Interviewer: The target is a PTS regulation domain-containing protein from Enterobacterales.

Target sequence: METRLAILAEAGVIDEDIHQAMRLVTLRLERHWQLPVRTEQGILALTHLANAVMRARRGEEIQGIDDELRAELESLEEFTQIAAIHQDVMGHFPLNVPEHEVGYLLVNIAGLYQNR

Starting nanobody, numbered sequentially along the chain: EVQLVESGGGLVQAGGSLRLSCAASGSVSDILAVGWYRQAPGKQRVVVASIISYDRINYSNSVKGRFTISRDNAKNTVYLQMNSLKPEDTAVYYCWLVLDDFTQYWGQGTQVTVSS

In silico complex, binder last:
Amino acid sequence: METRLAILAEAGVIDEDIHQAMRLVTLRLERHWQLPVRTEQGILALTHLANAVMRARRGEEIQGIDDELRAELESLEEFTQIAAIHQDVMGHFPLNVPEHEVGYLLVNIAGLYQNR
Amino acid sequence: EVQLVESGGGLVQAGGSLRLSCAASGSVSDILAVGWYRQAPGKQRVVVASIISYDRINYSNSVKGRFTISRDNAKNTVYLQMNSLKPEDTAVYYCWLVLDDFTQYWGQGTQVTVSS
């Protein structure tokens, strides 16, 4: 995971401050939240997070998740915990992501949480 | 609680060297990360070098090959050896420490001034 983040930063895909935040977030998810971030799923979720934050910094917009998927996600018994993890993660970055990114990030956290 | 005290800053001519030290005191538990940030006048504080999980070292692109971060675990001290200094390195340098509970601590900063 750390090597992949370093490659993204060296290639200029993510900024140095985002790279530093991602290094802490990786450990925070692993050690505090006990999520399986060292898996293929975890690598993809963290790569998505880094790209989502960079899109937000650049002012780029994407299509949000559909309303049915969002409702299904919010109906999970564990959703309060998933949302708390998301909030904690986002607190490591110098900016907030727009709503059209949040749905995808919550889905990725839900997937990690279910495989803990 | 942890207190961080930086030392070793000062005025140096371009091409010169300085060694910064940061001593951690107080209730120092297991250390998750240590590092150095710097803030030039009118700019935001940015990462210069960091060590995460004892052996995962990262440098900003602007200092690679010139600066070396190290730590002495027995003394709870972190160092920054700064070689081949440039006027662009002029900044207040801050020590940064993160404990295993993810609590972050900052030093008060030490001024480094590199004259041409």
């Amino acid at each position: 995971m750390e090597t992949r983040l370093a490659i993204l930063a060296e290639a200029g895909v993510i900024d140095e401050d985002i790279h530093q935040a991602m290094r802490l977030v990786t450990l925070r998810l692993e050690r505090h939240w006990q999520l399986p971030v060292r898996t293929e799923q975890g690598i993809l979720a963290l790569t998505h997070l880094a790209n989502a934050v960079m899109r937000a910094r650049r002012g780029e917009e994407i299509q949000g998740i559909d309303d049915e998927l969002r409702a299904e996600l919010e109906s999970l018994e564990e959703f309060t915990q998933i949302a708390a993890i998301h909030q904690d993660v986002m607190g490591h970055f110098p900016l907030n992501v727009p709503e059209h990114e949040v749905g995808y990030l919550l889905v990725n956290i839900a997937g990690l949480y279910q495989n803990r | 609680e942890v207190q961080l005290v930086e030392s070793g800053g000062g005025l140096v001519q371009a091409g010169g060297s300085l060694r910064l030290s940061c001593a951690a005191s107080g209730s120092v538990s297991d250390i998750l990360a240590v590092g150095w940030y710097r803030q030039a006048p009118g700019k935001q504080r940015v990462v210069v070098a960091s060590i995460i999980s004892y052996d995962r070292i990262n440098y900003s692109n602007s200092v690679k090959g010139r600066f070396t971060i190290s730590r002495d675990n027995a003394k709870n001290t972190v160092y920054l050896q700064m070689n081949s200094l440039k006027p662009e390195d002029t900044a207040v340098y801050y020590c940064w420490l993160v404990l295993d509970d993810f609590t972050q601590y900052w030093g008060q900063g030490t001024q480094v001034t590199v004259s041409s």

Designer: All structures and binding effects here come from computer prediction, not laboratory measurement.

Interviewer: The binder's Ser50, in CDR2, hydrogen-bonds to target Gln20 and Arg23, while Ile57 grazes Arg23. Describe the change in predicted affinity with aspartate in place of Ser50 and tyrosine in place of Ile57.

Designer: Predicted affinity falls sharply, and no reliable pose emerges. Either change could be responsible. The starting nanobody remains our reference, the best design so far.

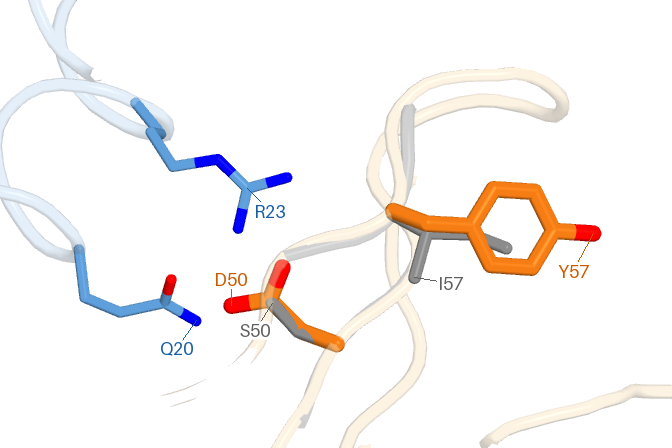
Asp50 and Tyr57 are overlaid on the reference pose near target Gln20 and Arg23, with old side chains gray, new ones orange and target residues blue. Each close-up shows one of several predicted models, with close polar atoms joined by dashes; only those that persist from model to model count as bonds in the text.

Interviewer: Ile52, in CDR2, packs against target Arg23 and Leu27. Would asparagine in place of Ile52 make the binder better?

Designer: Probably not; it looks worse. The binder docks differently, with Asn52 hydrogen-bonding to the backbone of target Ala11 and Gly12 and resting on Val13. A polar amide likely suits the original hydrophobic contact poorly.

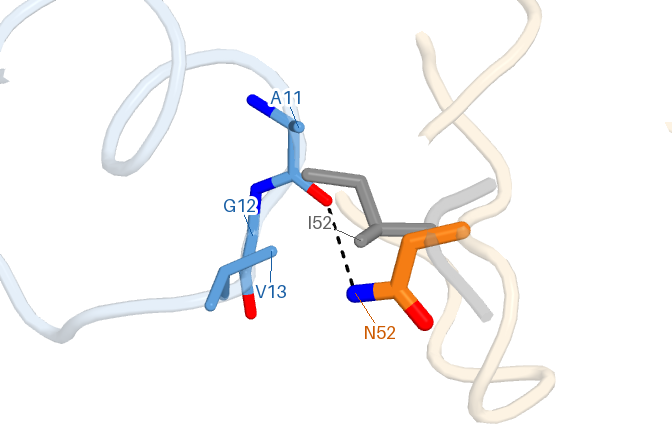
Asn52 appears by target Ala11, Gly12 and Val13, with the old binder overlaid on the new pose.

Interviewer: Asp101, in CDR3, only brushes target Arg28. Tell me whether tyrosine in place of Asp101 gains or loses affinity.

Designer: It loses much of its predicted affinity and finds no convincing pose. Lost charge attraction or added bulk may matter, though such light contact explains little.

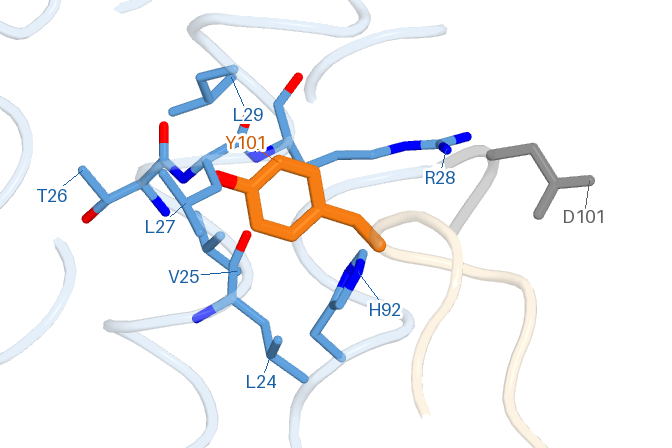
Tyr101 is overlaid on the reference pose near target Leu24, Leu27 and Arg28.

Interviewer: Describe the predicted effect of arginine in place of Ser50, the partner of target Gln20 and Arg23.

Designer: Predicted affinity drops steeply, without a dependable pose. A long, positive side chain plausibly crowds this site and repels Arg23.

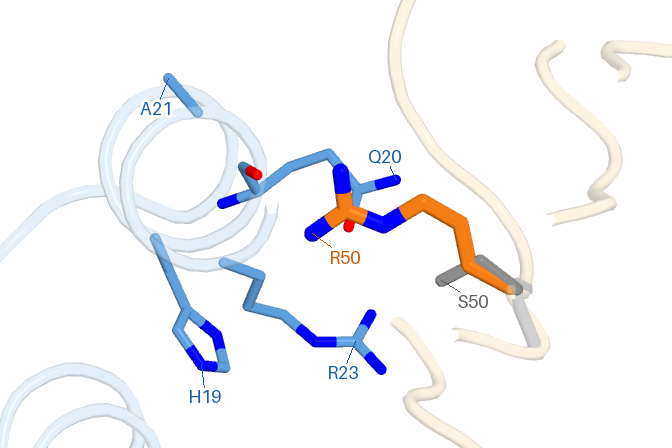
Arg50 is overlaid on the reference pose near target Gln20 and Arg23.

Interviewer: Leu32, in CDR1, rests on target Leu27, and Asp101 skims Arg28. Would isoleucine in place of Leu32, with glutamate in place of Asp101, help?

Designer: Probably not; it looks worse. Ile32 only grazes target Leu27 and Arg31, while Glu101 still skims Arg28. Looser packing may be the cause, but the changes aren't separated.

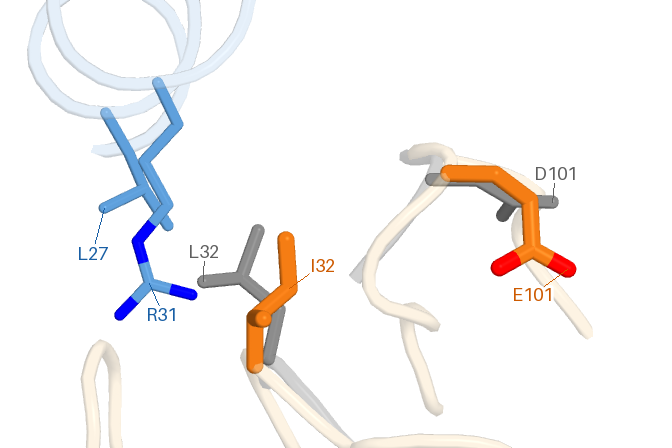
Ile32 and Glu101 are shown with target Leu27 and Arg31.

Interviewer: Neither Asp30 in CDR1 nor Thr103 in CDR3 steadily touches the target. Does serine in place of Asp30, with valine in place of Thr103, gain or lose affinity?

Designer: It gains predicted affinity and becomes the reference. Neither new residue makes steady contact, but CDR2 readjusts. The binder's Asp55 now packs on target Glu2 and forms a salt bridge with Arg23. Its Ser53 loses a hydrogen bond to target Arg31, and its Arg56 stops packing on Glu2. The benefit seems indirect, and neither change can be credited alone.

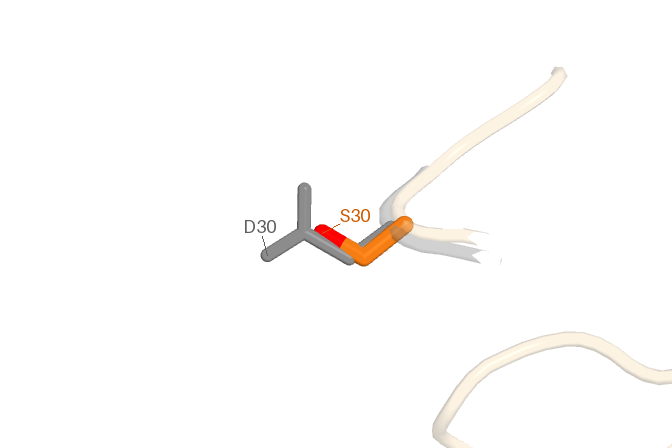
Serine replaces Asp30, with no target residue close enough to draw.

Interviewer: Ser50 still bonds to target Gln20 and Arg23, and Asn58, in CDR2, lightly touches His19 and Arg23. Describe the predicted effect of histidine in place of Ser50 and arginine in place of Asn58.

Designer: Predicted affinity falls a long way, with no trustworthy pose. Both side chains grow, and one brings positive charge near Arg23, so either could interfere.

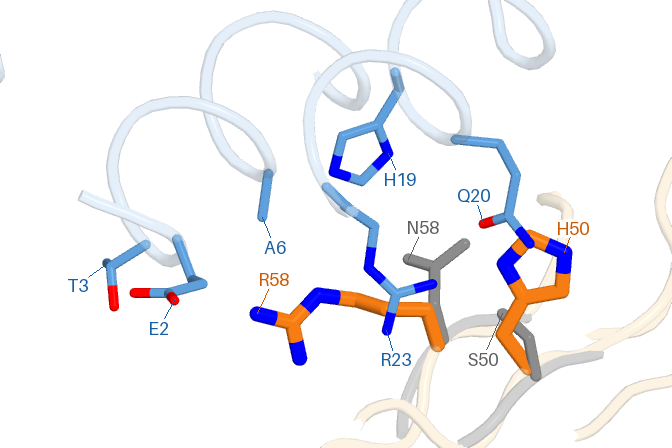
His50 and Arg58 are overlaid on the reference pose near target His19, Gln20 and Arg23.

Interviewer: Would glycine in place of Ser50, which holds those two hydrogen bonds, make the binder better?

Designer: Probably not; it looks much worse, and the pose is unreliable. Glycine cannot crowd anything, which suggests serine's side chain contributes something itself.

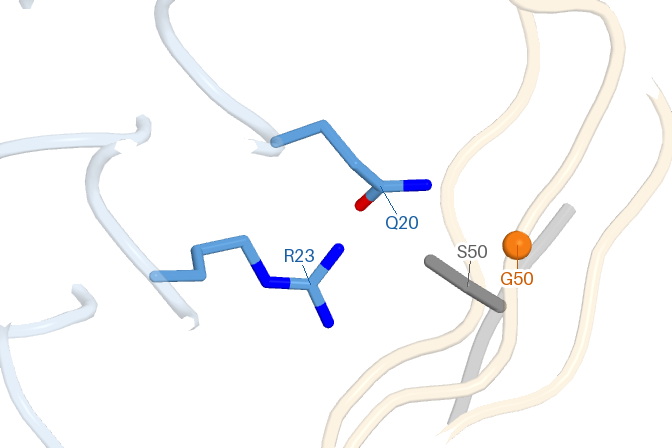
Glycine replaces Ser50 beside target Gln20 and Arg23.

Interviewer: Phe102, in CDR3, lies against target Leu27 and Arg28. Tell me how histidine in place of Phe102 affects affinity.

Designer: It loses predicted affinity heavily and has no credible pose. A smaller, more polar ring probably covers leucine and the arginine's hydrocarbon stem less well.

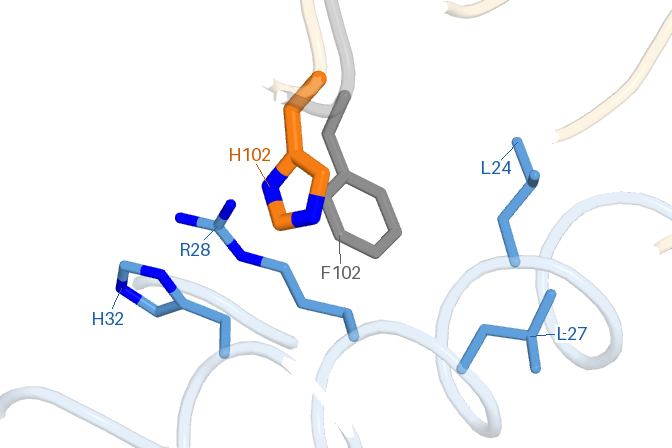
His102 is overlaid on the reference pose near target Leu27 and Arg28.

Interviewer: Ile52 now packs on target Arg23 and Leu24, while Asp55 touches Glu2 and pairs with Arg23. Describe the predicted effect of asparagine in place of Ile52 and glycine in place of Asp55.

Designer: Predicted affinity falls. The pose shifts, and neither new residue keeps steady contact. Asn52 alone also moved the binder, so it may be enough to explain this.

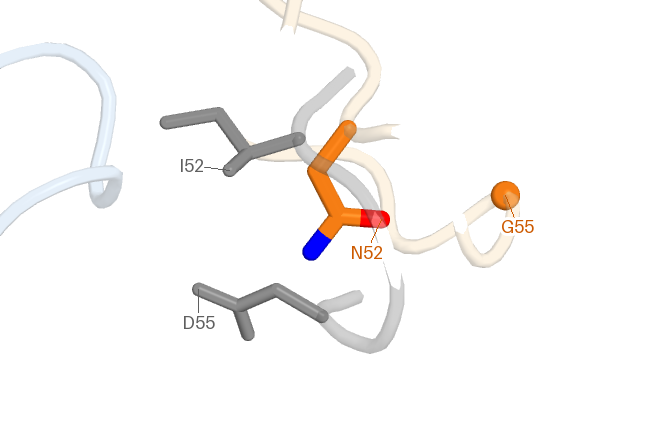
Asn52 and Gly55 appear with the old binder overlaid on the new pose and no target residue close enough to draw.

Interviewer: Tyr54, in CDR2, leans on target Arg31, and Asp55 contacts Glu2 and Arg23. Would lysine in place of Tyr54 and asparagine in place of Asp55 help?

Designer: Probably not; it looks far worse. The binder sits differently, and both positions lose steady contact. Together the changes make the loop more positive, which may suit those target arginines badly.

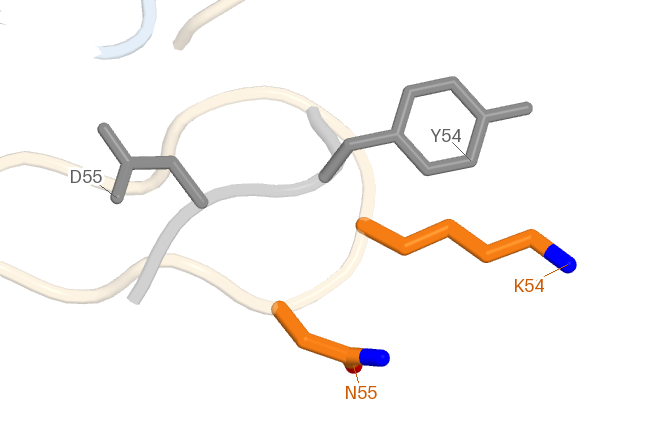
Lys54 and Asn55 appear with the old binder overlaid on the new pose and no target residue close enough to draw.

Interviewer: Take leucine in place of Ser50, the partner of target Gln20 and Arg23, and tryptophan in place of Tyr54, which meets Arg31. Does that gain or lose affinity?

Designer: It loses a great deal of predicted affinity, and no clear pose forms. Leucine's side chain cannot supply serine's hydrogen bonds, a likely problem, while tryptophan's share is unknown.

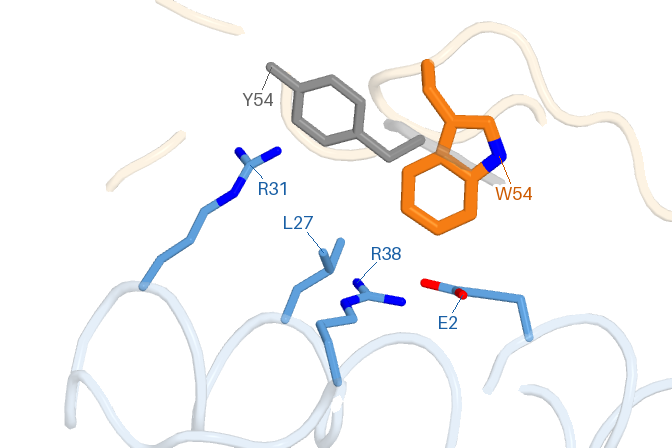
Trp54 is overlaid on the reference pose near target Leu27 and Arg31.

Interviewer: Leu32 packs against target Leu27. Describe the change in predicted affinity with methionine in place of Leu32.

Designer: Predicted affinity falls sharply, leaving the pose uncertain. Methionine and the earlier isoleucine are both hydrophobic, so leucine's particular shape seems to matter.

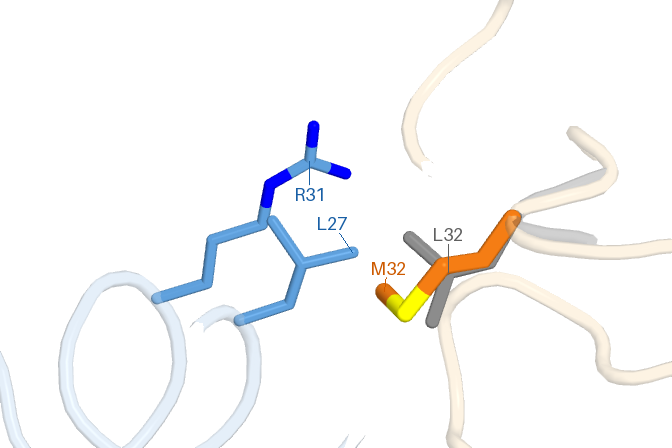
Met32 is overlaid on the reference pose near target Leu27 and Arg31.

Interviewer: Arg56, in CDR2, forms a salt bridge with target Glu10 and a backbone hydrogen bond with Arg23. Would asparagine in place of Arg56 make the binder better?

Designer: Probably, yes, and this becomes the reference. Asn56 gives up the salt bridge but keeps the backbone bond, adds another hydrogen bond to Arg23 and packs on target Glu2. The binder's Ser53 regains its bond to target Arg31, while Tyr54 stops packing there and Asp55 releases Glu2 and Arg23. A neutral amide likely partners Arg23 better than another positive charge does.

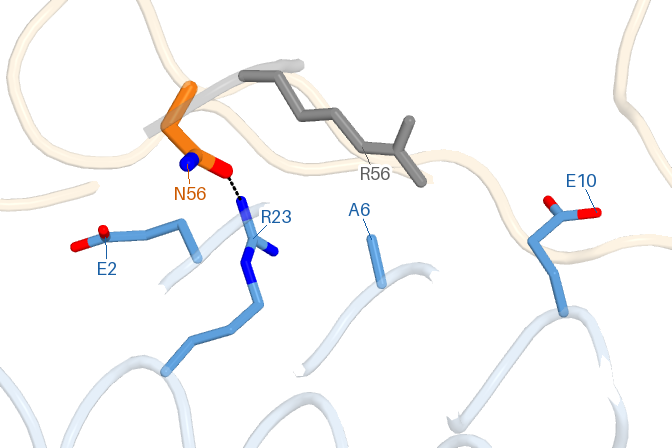
Asparagine replaces Arg56 among target Glu2, Glu10 and Arg23.

Interviewer: Asn56 holds target Glu2 and Arg23, while Asn58 brushes His19 and Arg23. Tell me whether arginine in place of Asn56, with phenylalanine in place of Asn58, gains or loses affinity.

Designer: It loses substantially in the prediction. Arg56 keeps only the backbone bond, and Phe58 packs on target Glu16 and His19. The binder's Ile52, Tyr54 and Asp55 gain packing, but its Ser53 loses the bond to Arg31 and its Lys64 loses a salt bridge to Glu10. Undoing the previous change probably explains part of the drop.

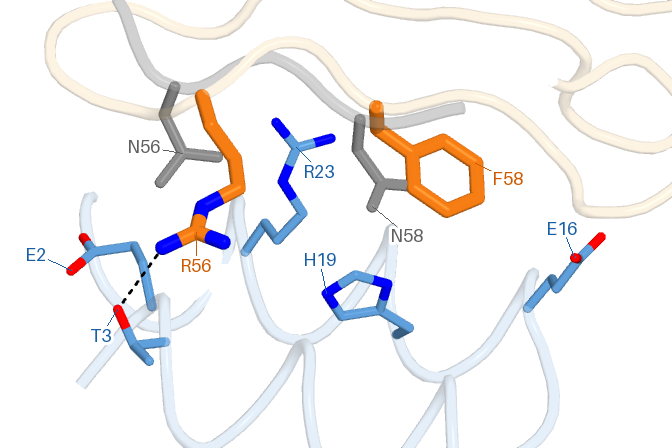
Arg56 and Phe58 are shown with target Glu2, Glu16, His19 and Arg23.

Interviewer: Describe the predicted effect of tyrosine alone in place of Asn58, which skims target His19 and Arg23.

Designer: Predicted affinity falls steeply. Tyr58 hydrogen-bonds to target Glu16 and packs on Glu16, His19 and Gln20, but the binder's framework Tyr37 loses its hydrogen bond to Gln20. The ring may disturb that polar network, so more contact need not help.

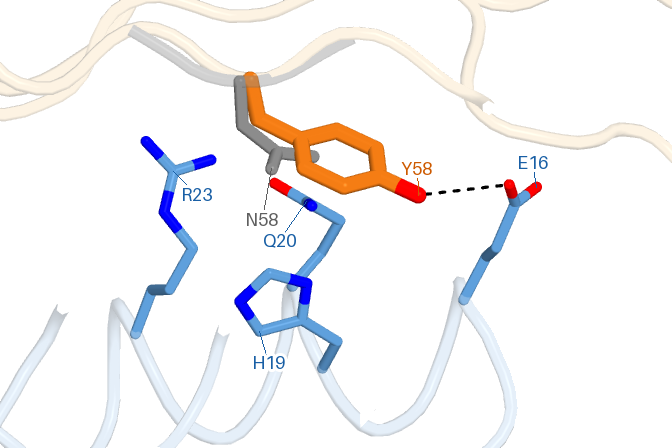
Tyrosine replaces Asn58 beside target Glu16, His19, Gln20 and Arg23.

Interviewer: Would alanine in place of Ser50, still bonded to target Gln20 and Arg23, improve the binder?

Designer: Probably not; it looks worse, though less drastically than the other replacements here. Ala50 only grazes both residues. It lacks just serine's hydroxyl, suggesting that this site wants both small size and hydrogen bonding.

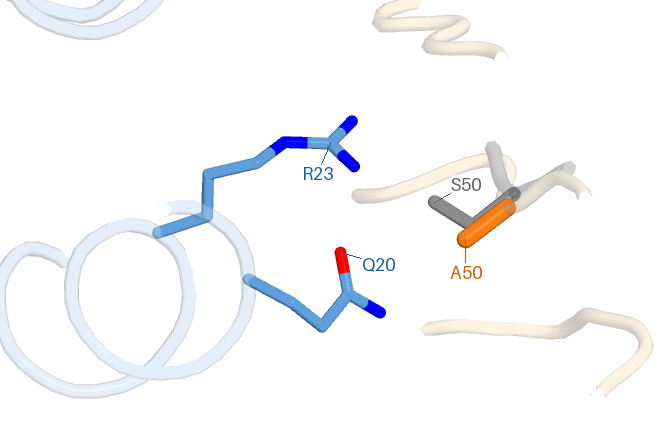
Alanine replaces Ser50 beside target Gln20 and Arg23.

Interviewer: Which design is best overall?

Designer: The one carrying Ser30, Asn56 and Val103. It is predicted to bind far better than the start, with a confidently modelled interface.

Its sequence: EVQLVESGGGLVQAGGSLRLSCAASGSVSSILAVGWYRQAPGKQRVVVASIISYDNINYSNSVKGRFTISRDNAKNTVYLQMNSLKPEDTAVYYCWLVLDDFVQYWGQGTQVTVSS

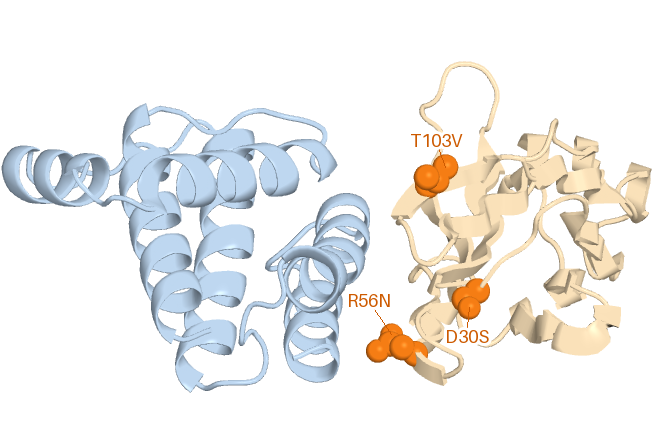
The final complex shows the target in pale blue, the binder in pale orange and the changed side chains as orange spheres.

Interviewer: What does this target want from a binder?

Designer: The predictions favor compact polar side chains around the target's helical Gln20 and Arg23: serine at binder position 50 for both, and asparagine at 56 for Arg23. Beside them, they favor well-fitted hydrophobic groups, with Ile52 on Arg23, Leu32 on Leu27, and Phe102 on Leu27 and Arg28. Ser30 and Val103 appear to help as a pair, without steady contact.

Other binder residues contribute but were never varied. Trp96 covers target Leu24, and Ser53 bonds to Arg31. In the framework, Tyr37 and Val47 meet Gln20, Asn61 makes a backbone bond with Glu16, and Lys64 pairs with Glu10.

The predictions disfavor every replacement tried for Ser50, aromatic rings at 58, tyrosine at 101, reshaping Leu32, polar replacements at 52 or 102, and extra positive charge near the target's arginines.